Binding a folate pathway kinase with a small helical protein

A tryptophan stands among arginines on a loop of the target, 2-amino-4-hydroxy-6-hydroxymethyldihydropteridine pyrophosphokinase. The site runs from this loop across a helix to the edge of a sheet. All structures and binding outcomes described here come from computational prediction, not from measurement.

The target sequence is: MAVVYVAMGSNLGRRVATLGLAKEQLVAVGGLVLTDSSPYYETEPESIPSPPEADSRAGPGGLDQPHFINSVLRLQTDLAPAELLQRLQRIEQALGRQRGIRWGPRTIDLDVLLYDDIVMREEALEIPHPRMHERRFVLEPLCDIAPEIRHPLLGKTARELLKGLNREETIRHQV

The starting binder, of 64 residues, is: SRRERRIEAIAVEFDRIQDEAYALMEEMAKLGDPALDRLAEETHRRFQEIDRLFDEAQGIRRRR

Here is the predicted structure of the unmutated complex.
Amino acid sequence: MAVVYVAMGSNLGRRVATLGLAKEQLVAVGGLVLTDSSPYYETEPESIPSPPEADSRAGPGGLDQPHFINSVLRLQTDLAPAELLQRLQRIEQALGRQRGIRWGPRTIDLDVLLYDDIVMREEALEIPHPRMHERRFVLEPLCDIAPEIRHPLLGKTARELLKGLNREETIRHQV
Amino acid sequence: SRRERRIEAIAVEFDRIQDEAYALMEEMAKLGDPALDRLAEETHRRFQEIDRLFDEAQGIRRRR
């Protein structure tokens, strides 16, 4: 069985319930065993501010944007990487079902981060996830459950990658 | 932790209850009665408050 890491995110509606449902659905069909789940972290959907002349419907005053709740899961699986992706996409579709426009939709994002130590670049699936090393909302929760996991291309541990981000952010705030 | 897993399980159960209520609120909206429409809107706001309370109980972390 392979050890895999999956990032979860939800930013609309019942975010805690949505992440809980995703974990239940991941193990309900078989072929996946959930072995660990990180704490949940709140993040913003975009780090770059909207332009001052952005659409006035970008929220009251243009400053309130939906926040994501993020987590990282460790699973064991006998699914091949493409089968894992298909399983994740089915769960995203099922949980992302739209209710009437009036009551708002639910969103859930599920991304493959790592699949053992393989490196794979295909049209629909890239492993390791191409941006995981740049994303605090991935690296913080990943460090809670697997701080010593090595990125197979970069050769650094999750802890080392997160430390690099912390250093960059400290420099930005030292004006 | 066991507490966090329990809170999450309760939130999932509330999700089922809220889904049933939203189906009824959709039916209320189709009736075109302003009082029922206001009731559906107020119920929706209360459900959103419940969602925020689950976030607090879960102990969602901000950037370290």

The binder has two helices and a short terminal strand. Its helices meet the target's Trp103, Arg14 and the helical surface around Ala17, while its strand pairs with the backbone of target Tyr40 and Glu42. Each design is made from the running best, initially this starting binder, and compared with it. Replacements always refer to the binder.

The first design combines Asp15 to Ile with Glu26 to Met. Asp15, on the first helix, forms salt bridges with target Arg14 and Arg106, and Glu26 hydrogen bonds to target Trp103. The pair is predicted to impair binding. The binder cannot be placed reliably, and either replacement could be responsible.

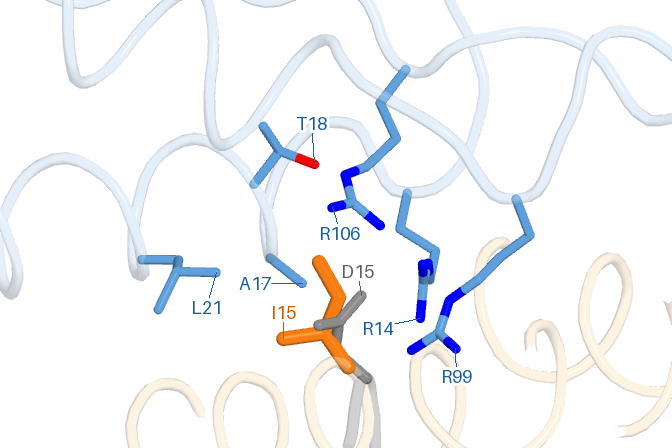
Asp15 to Ile near target Arg14, Ala17 and Arg106, with the old side chain gray, the new one orange and target residues blue. Each close-up shows one of several predicted models, with close polar atoms joined by dashes; the discussion ignores those that don't recur across predictions.

Asp15 to Glu, made alone, keeps the charge that pairs with target Arg14 and Arg106. Predicted binding is much weaker, and no dependable arrangement of the complex emerges. Since only a methylene is added, the likely difficulty is length: a position lying against target Arg14 and Ala17 may have little room to spare.

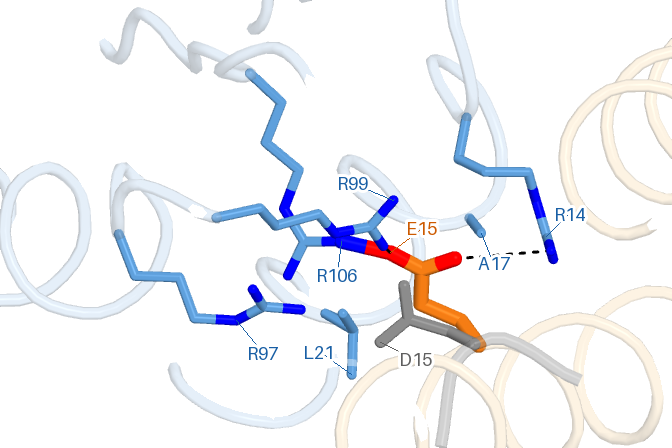
Asp15 to Glu among target Arg14, Ala17 and Arg106.

Next come Val12 to Tyr and Arg62 to Leu. Val12 rests on Ala17, Gly20 and Leu21 of the target helix, and Arg62, in the binder's strand, pairs with target Glu42. Predicted affinity decreases, and the binder's placement is uncertain. A large ring may prevent close approach of the helices, though the lost charge could also matter.

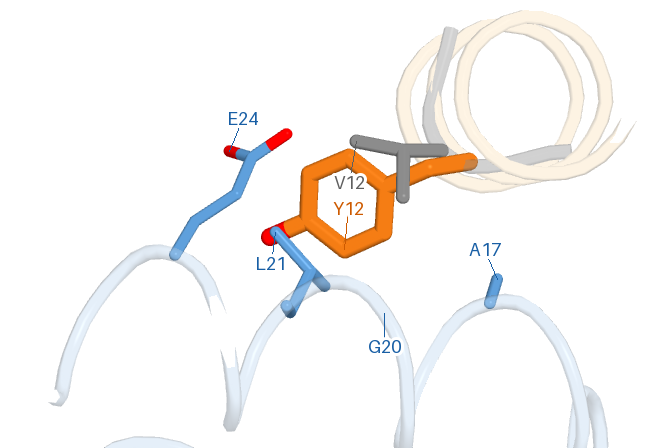
Val12 to Tyr beside target Ala17, Gly20 and Leu21, with the variant superimposed on the earlier design's pose.

Tyr22 to Gln is joined by Asp51 to Tyr. Tyr22 lies against target Trp103, and Asp51, on the second helix, against target Arg14. Predicted binding is reduced. Both new residues keep these partners, but binder Asp19 loses its salt bridge to target Arg106. Glutamine may cover the indole less well than a ring does, or removing an acid near the arginines may be costly.

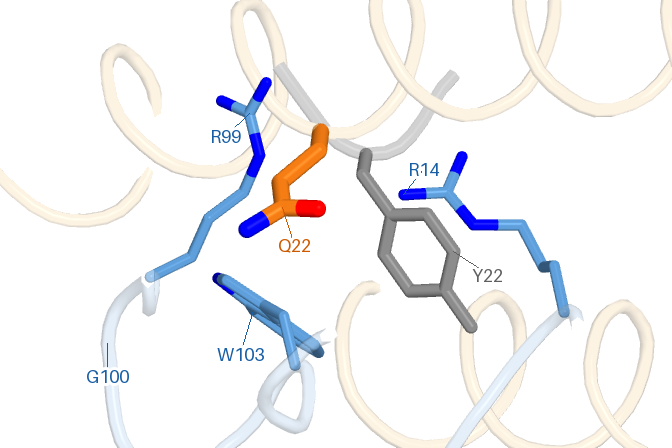
Tyr22 to Gln, shown with target Trp103, Arg14 and Arg99.

Another design carries Ala11 to Gln and Glu41 to Phe. Ala11 touches target Ala17, while Glu41 contacts target Trp103 and forms a salt bridge with target Arg102. Predicted affinity is far lower. With no trustworthy model of the complex, crowding at position 11 and an unsuitable ring at position 41 both remain possible causes.

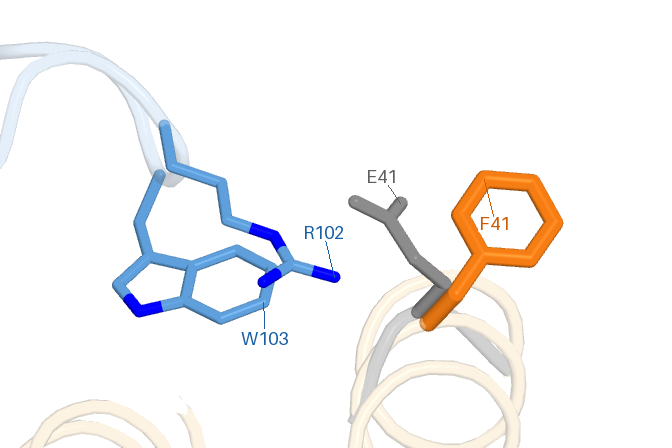
Glu41 to Phe near target Arg102 and Trp103, with the variant overlaid on the earlier design's pose.

Glu26 to Ser and Arg62 to Tyr alter opposite ends of the interface, where Glu26 bonds to target Trp103 and Arg62 to target Glu42. Together they are predicted to impair binding severely, and the binder finds no settled position. Each gives up a long, charged side chain with a polar partner, but their effects cannot be separated.

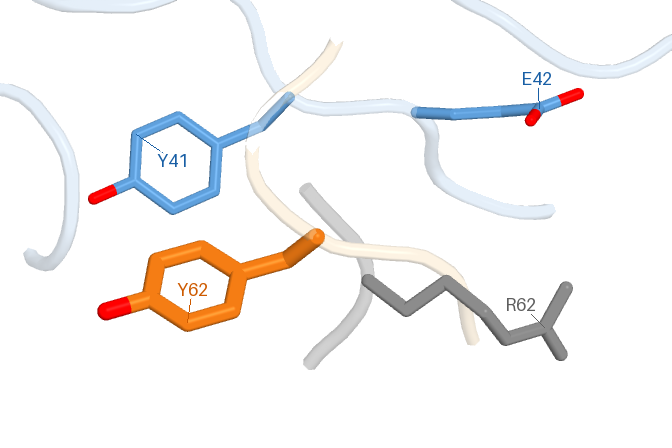
Arg62 to Tyr beside target Tyr41 and Glu42.

Glu8 to Tyr is then combined with Glu41 to Tyr. Glu8 sits over target Gly20, pairing with Lys23 and hydrogen bonding to Tyr40, and Glu41 pairs with target Arg102. Predicted binding is weaker. The docking is too uncertain to assign new contacts, although neutral rings would be unable to restore either salt bridge.

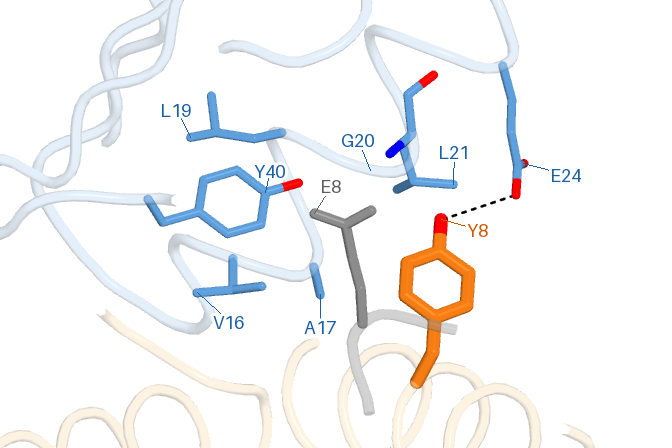
Glu8 to Tyr near target Val16, Gly20 and Tyr40.

Arg63 to Ile changes the binder's strand. Arg63 forms a salt bridge with target Glu169 but also lies close to the like charge of target Arg136. Predicted affinity increases, and this design becomes the running best. Ile63 nestles among target Tyr41, Arg136, Phe137 and Glu140, and its backbone hydrogen bonds to target Glu42 and Glu44. Relief of repulsion, nonpolar contact and the preference of a beta-branched residue for strands probably all help, outweighing the lost salt bridges, including one between binder Asp37 and target Arg102.

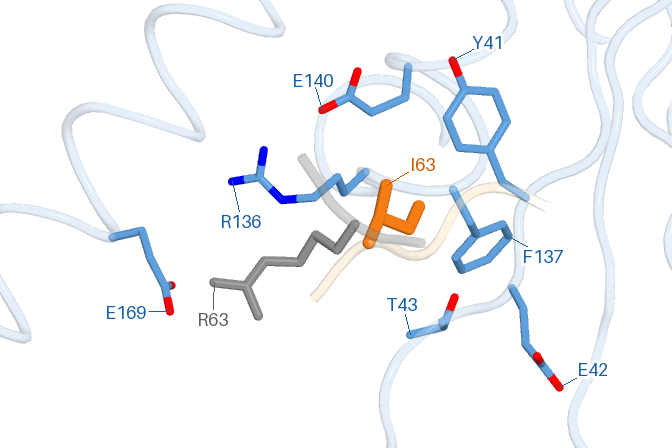
Arg63 to Ile among target Tyr41, Arg136, Phe137 and Glu140.

The following design has Ala29 to Leu and Ile60 to Phe. Ala29 only grazes target Arg102, whereas Ile60, in the loop before the strand, contacts target Tyr40, Tyr41, Glu42 and Ile69. Predicted binding is essentially unchanged, so neither is kept. Leu29 reaches target Arg102 and Trp103, and Phe60 exchanges target Tyr41 for Val16. The added bulk appears to be accommodated without net benefit.

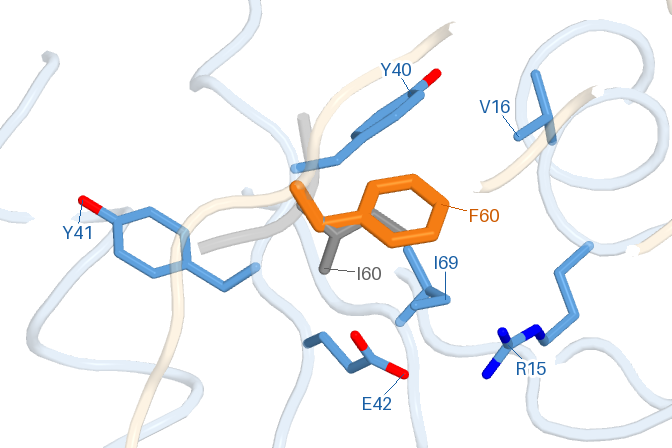
Ile60 to Phe near target Val16, Tyr40, Glu42 and Ile69.

Arg52 to His accompanies Ile63 to Asn. Arg52 has no persistent target partner, while Ile63 occupies the patch by target Tyr41 and Phe137. Predicted affinity is lower. His52 also stays clear of the target. Asn63 hydrogen bonds to target Thr43 and still touches Arg136, but loses the aromatic contacts and backbone pairing. Position 63 is therefore the likelier cause, suggesting that it needs more than the absence of a positive charge.

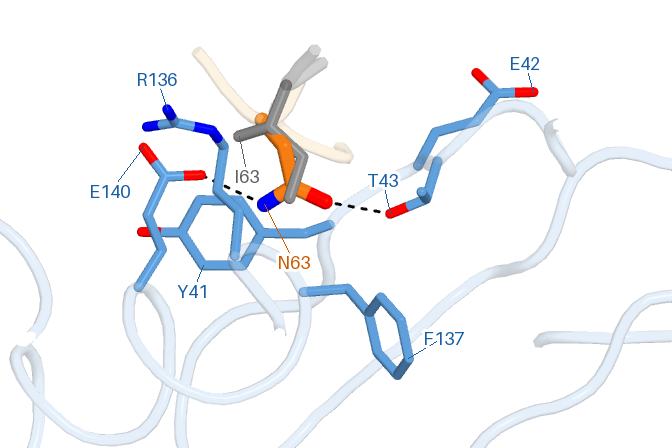
Ile63 to Asn with target Tyr41, Thr43, Arg136 and Phe137.

Arg61 to Phe replaces a strand residue that lies along target Pro39 and Tyr41, hydrogen bonds to Tyr41 and pairs with target Asp144. Predicted binding is about the same, and Arg61 stays. Phe61 gives up the polar side chain interactions but keeps the contact with Pro39 and Tyr41 and the backbone bonds to target Tyr40 and Glu42. These shared features probably matter more than the charge.

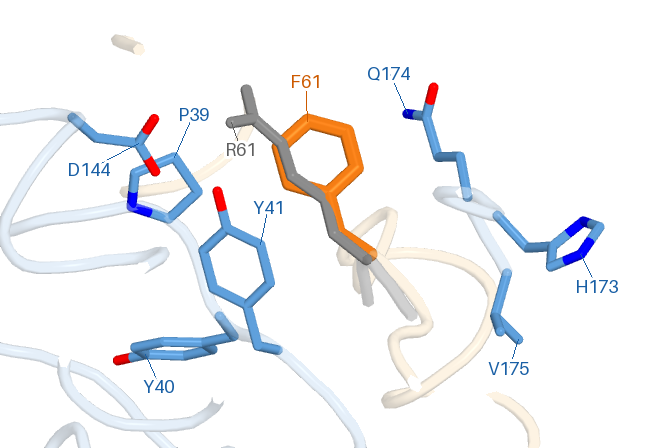
Arg61 to Phe beside target Pro39, Tyr41 and Asp144.

Ala29 to Gln is made together with Asp55 to Glu. Ala29 is at the fringe of target Arg102, and Asp55, on the second helix, forms a salt bridge with target Arg15. The design is predicted to improve binding, and both replacements enter the running best. Gln29 reaches target Trp103, while Glu55 keeps the salt bridge and extends to target Ile69. Greater reach may help at either site, and neither can be credited alone.

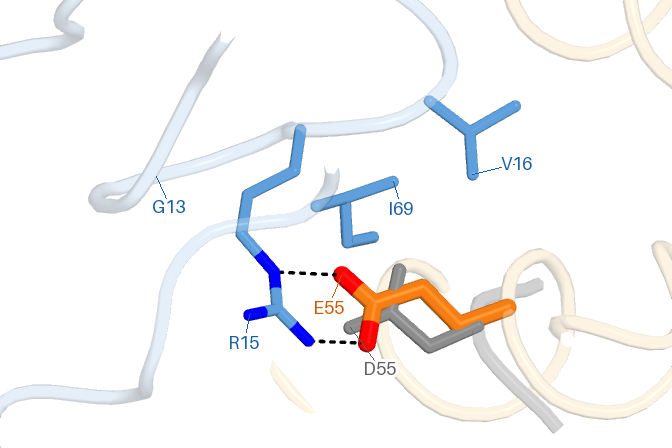
Asp55 to Glu near target Arg15, Val16 and Ile69.

Met25 to Phe changes a residue of the first helix that leans on target Trp103. Predicted affinity holds level, and the running best stands. Phe25 touches the same indole, suggesting that either hydrophobic side chain serves.

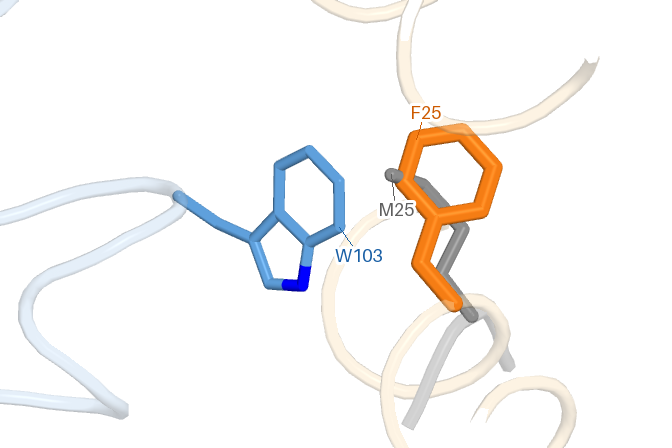
Met25 to Phe next to target Trp103.

Met25 to Phe returns with Gln58 to Met. Met25 contacts target Trp103, and Gln58, at the end of the second helix, lies against target Val16 and Tyr40. Predicted binding is stronger, and both are carried forward. The new residues keep the same partners, while binder Gln29 loses touch with Trp103. Because Phe25 alone makes little difference, Met58 is the probable source of the gain, its nonpolar chain suiting a valine and an aromatic ring better than an amide does.

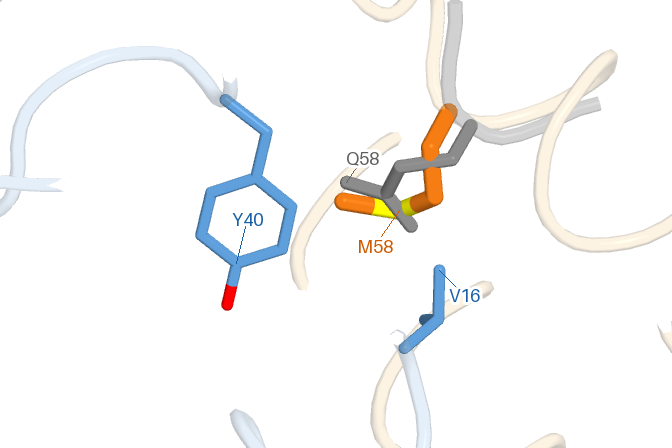
Gln58 to Met against target Val16 and Tyr40.

Glu8 to His and Met58 to Asp both concern neighbours of target Tyr40. Glu8 also pairs with target Lys23, and Met58 covers target Val16. Predicted affinity decreases. His8 hydrogen bonds to Lys23 and Tyr40 without a salt bridge, and Asp58 only brushes Tyr40. A short, charged residue seems ill suited to this nonpolar patch, although the change at position 8 may contribute.

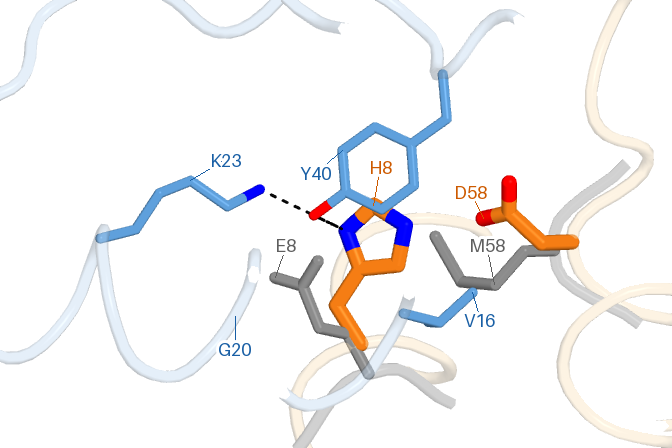
Glu8 to His and Met58 to Asp around target Val16, Lys23 and Tyr40.

Arg16 to Leu is paired with Glu55 to Lys. In the running best, binder Arg16 forms a salt bridge with target Glu24, and Glu55 forms one with target Arg15 while touching Val16 and Ile69. Predicted binding is greatly reduced, with no credible docked structure. One charge pair is removed and the other would become repulsive, which together plausibly accounts for the result.

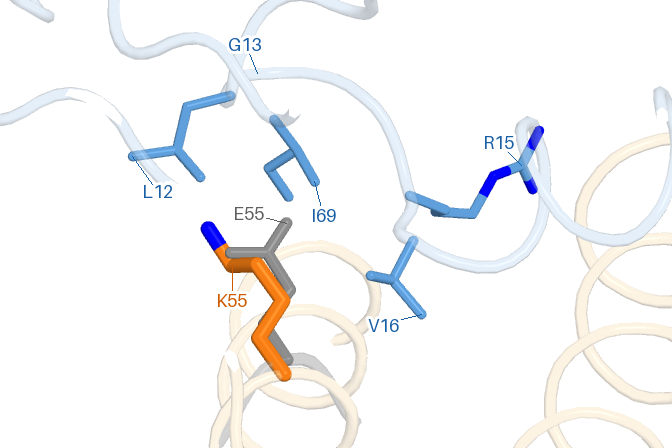
Glu55 to Lys near target Arg15, Val16 and Ile69.

Glu8 to Tyr is now combined with Val12 to Met. Both original residues lie over target Gly20, with Glu8 bonded to target Lys23 and Tyr40, and Val12 touching target Ala17 and Leu21. Predicted affinity falls sharply. Tyr8 retains the bond to Tyr40 and touches target Val16 but has no link to Lys23, and Met12 trades Ala17 for target Glu24. The lost salt bridge and extra bulk against a flat helical face are both plausible causes.

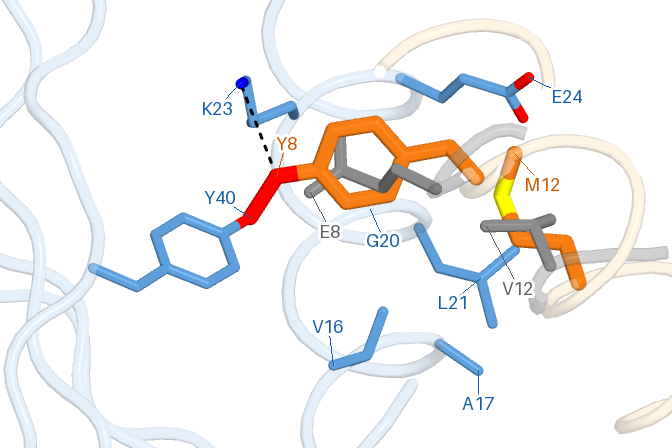
Glu8 to Tyr and Val12 to Met along target Ala17, Gly20, Leu21 and Lys23.

Asp15 to Ser removes the carboxylate that pairs with target Arg14 and Arg106. Predicted binding is little changed, and Asp15 is retained. Ser15 hydrogen bonds to Arg14 instead. Although glutamate was tested in an earlier background, the comparison suggests that a short polar side chain matters more here than a negative charge.

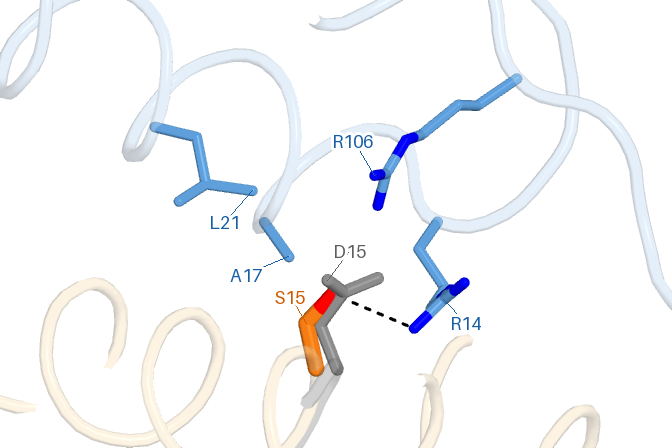
Asp15 to Ser with target Arg14, Ala17 and Arg106.

Ile10 to Tyr and Ala21 to Val change residues of the first helix that make no lasting contact with the target. Predicted affinity is about the same, and neither is adopted. The new side chains also stay out of the interface, which probably explains their small effect.

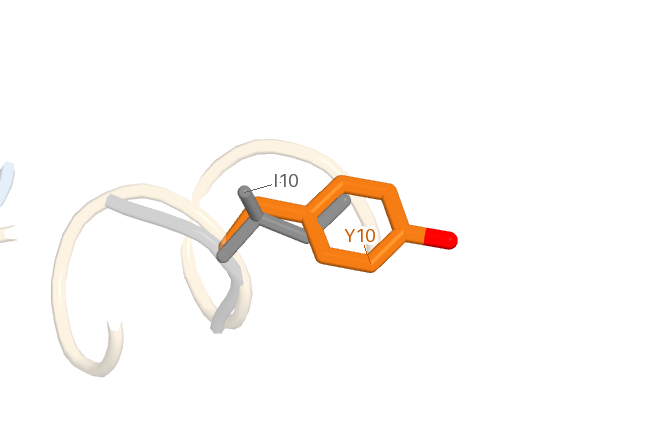
Ile10 to Tyr, with no target residue near enough to be drawn.

The best design overall carries Met25 to Phe, Ala29 to Gln, Asp55 to Glu, Gln58 to Met and Arg63 to Ile. Its predicted binding is much stronger than that of the starting binder, and its interface is modelled with confidence.

Its sequence is: SRRERRIEAIAVEFDRIQDEAYALFEEMQKLGDPALDRLAEETHRRFQEIDRLFEEAMGIRRIR

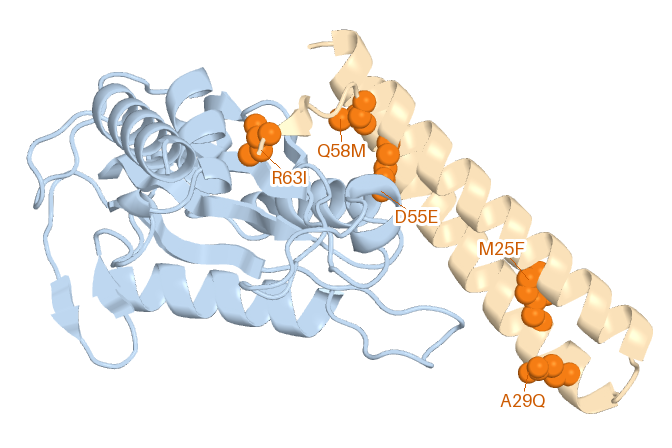
The final complex, with the target pale blue, the binder pale orange and side chains that differ from the start as orange spheres.

For this target, the predictions favor a binder strand paired with the backbone from target Tyr40 to Glu44, with a branched hydrophobic residue at position 63 beside target Tyr41 and Phe137. They favor nonpolar contact with target Val16 and Tyr40 from Met58, and tolerate either Ile or Phe at position 60 and Arg or Phe at 61. Target Trp103 is covered by binder Tyr22, His44 and either Met or Phe at position 25.

Along the target helix, the predictions favor compact residues at binder positions 11 and 12 and a short polar one at 15. They also favor keeping complementary charges: binder Glu8 at target Lys23, Arg16 at target Glu24, Glu55 at target Arg15 and Arg62 at target Glu42, although the evidence for these charges and for positions 11 and 12 comes only from paired replacements. The features to avoid are a longer side chain at position 15, bulk against target Ala17 and Gly20, short polar residues at 58 and 63, and positive charges facing target Arg15 or Arg136.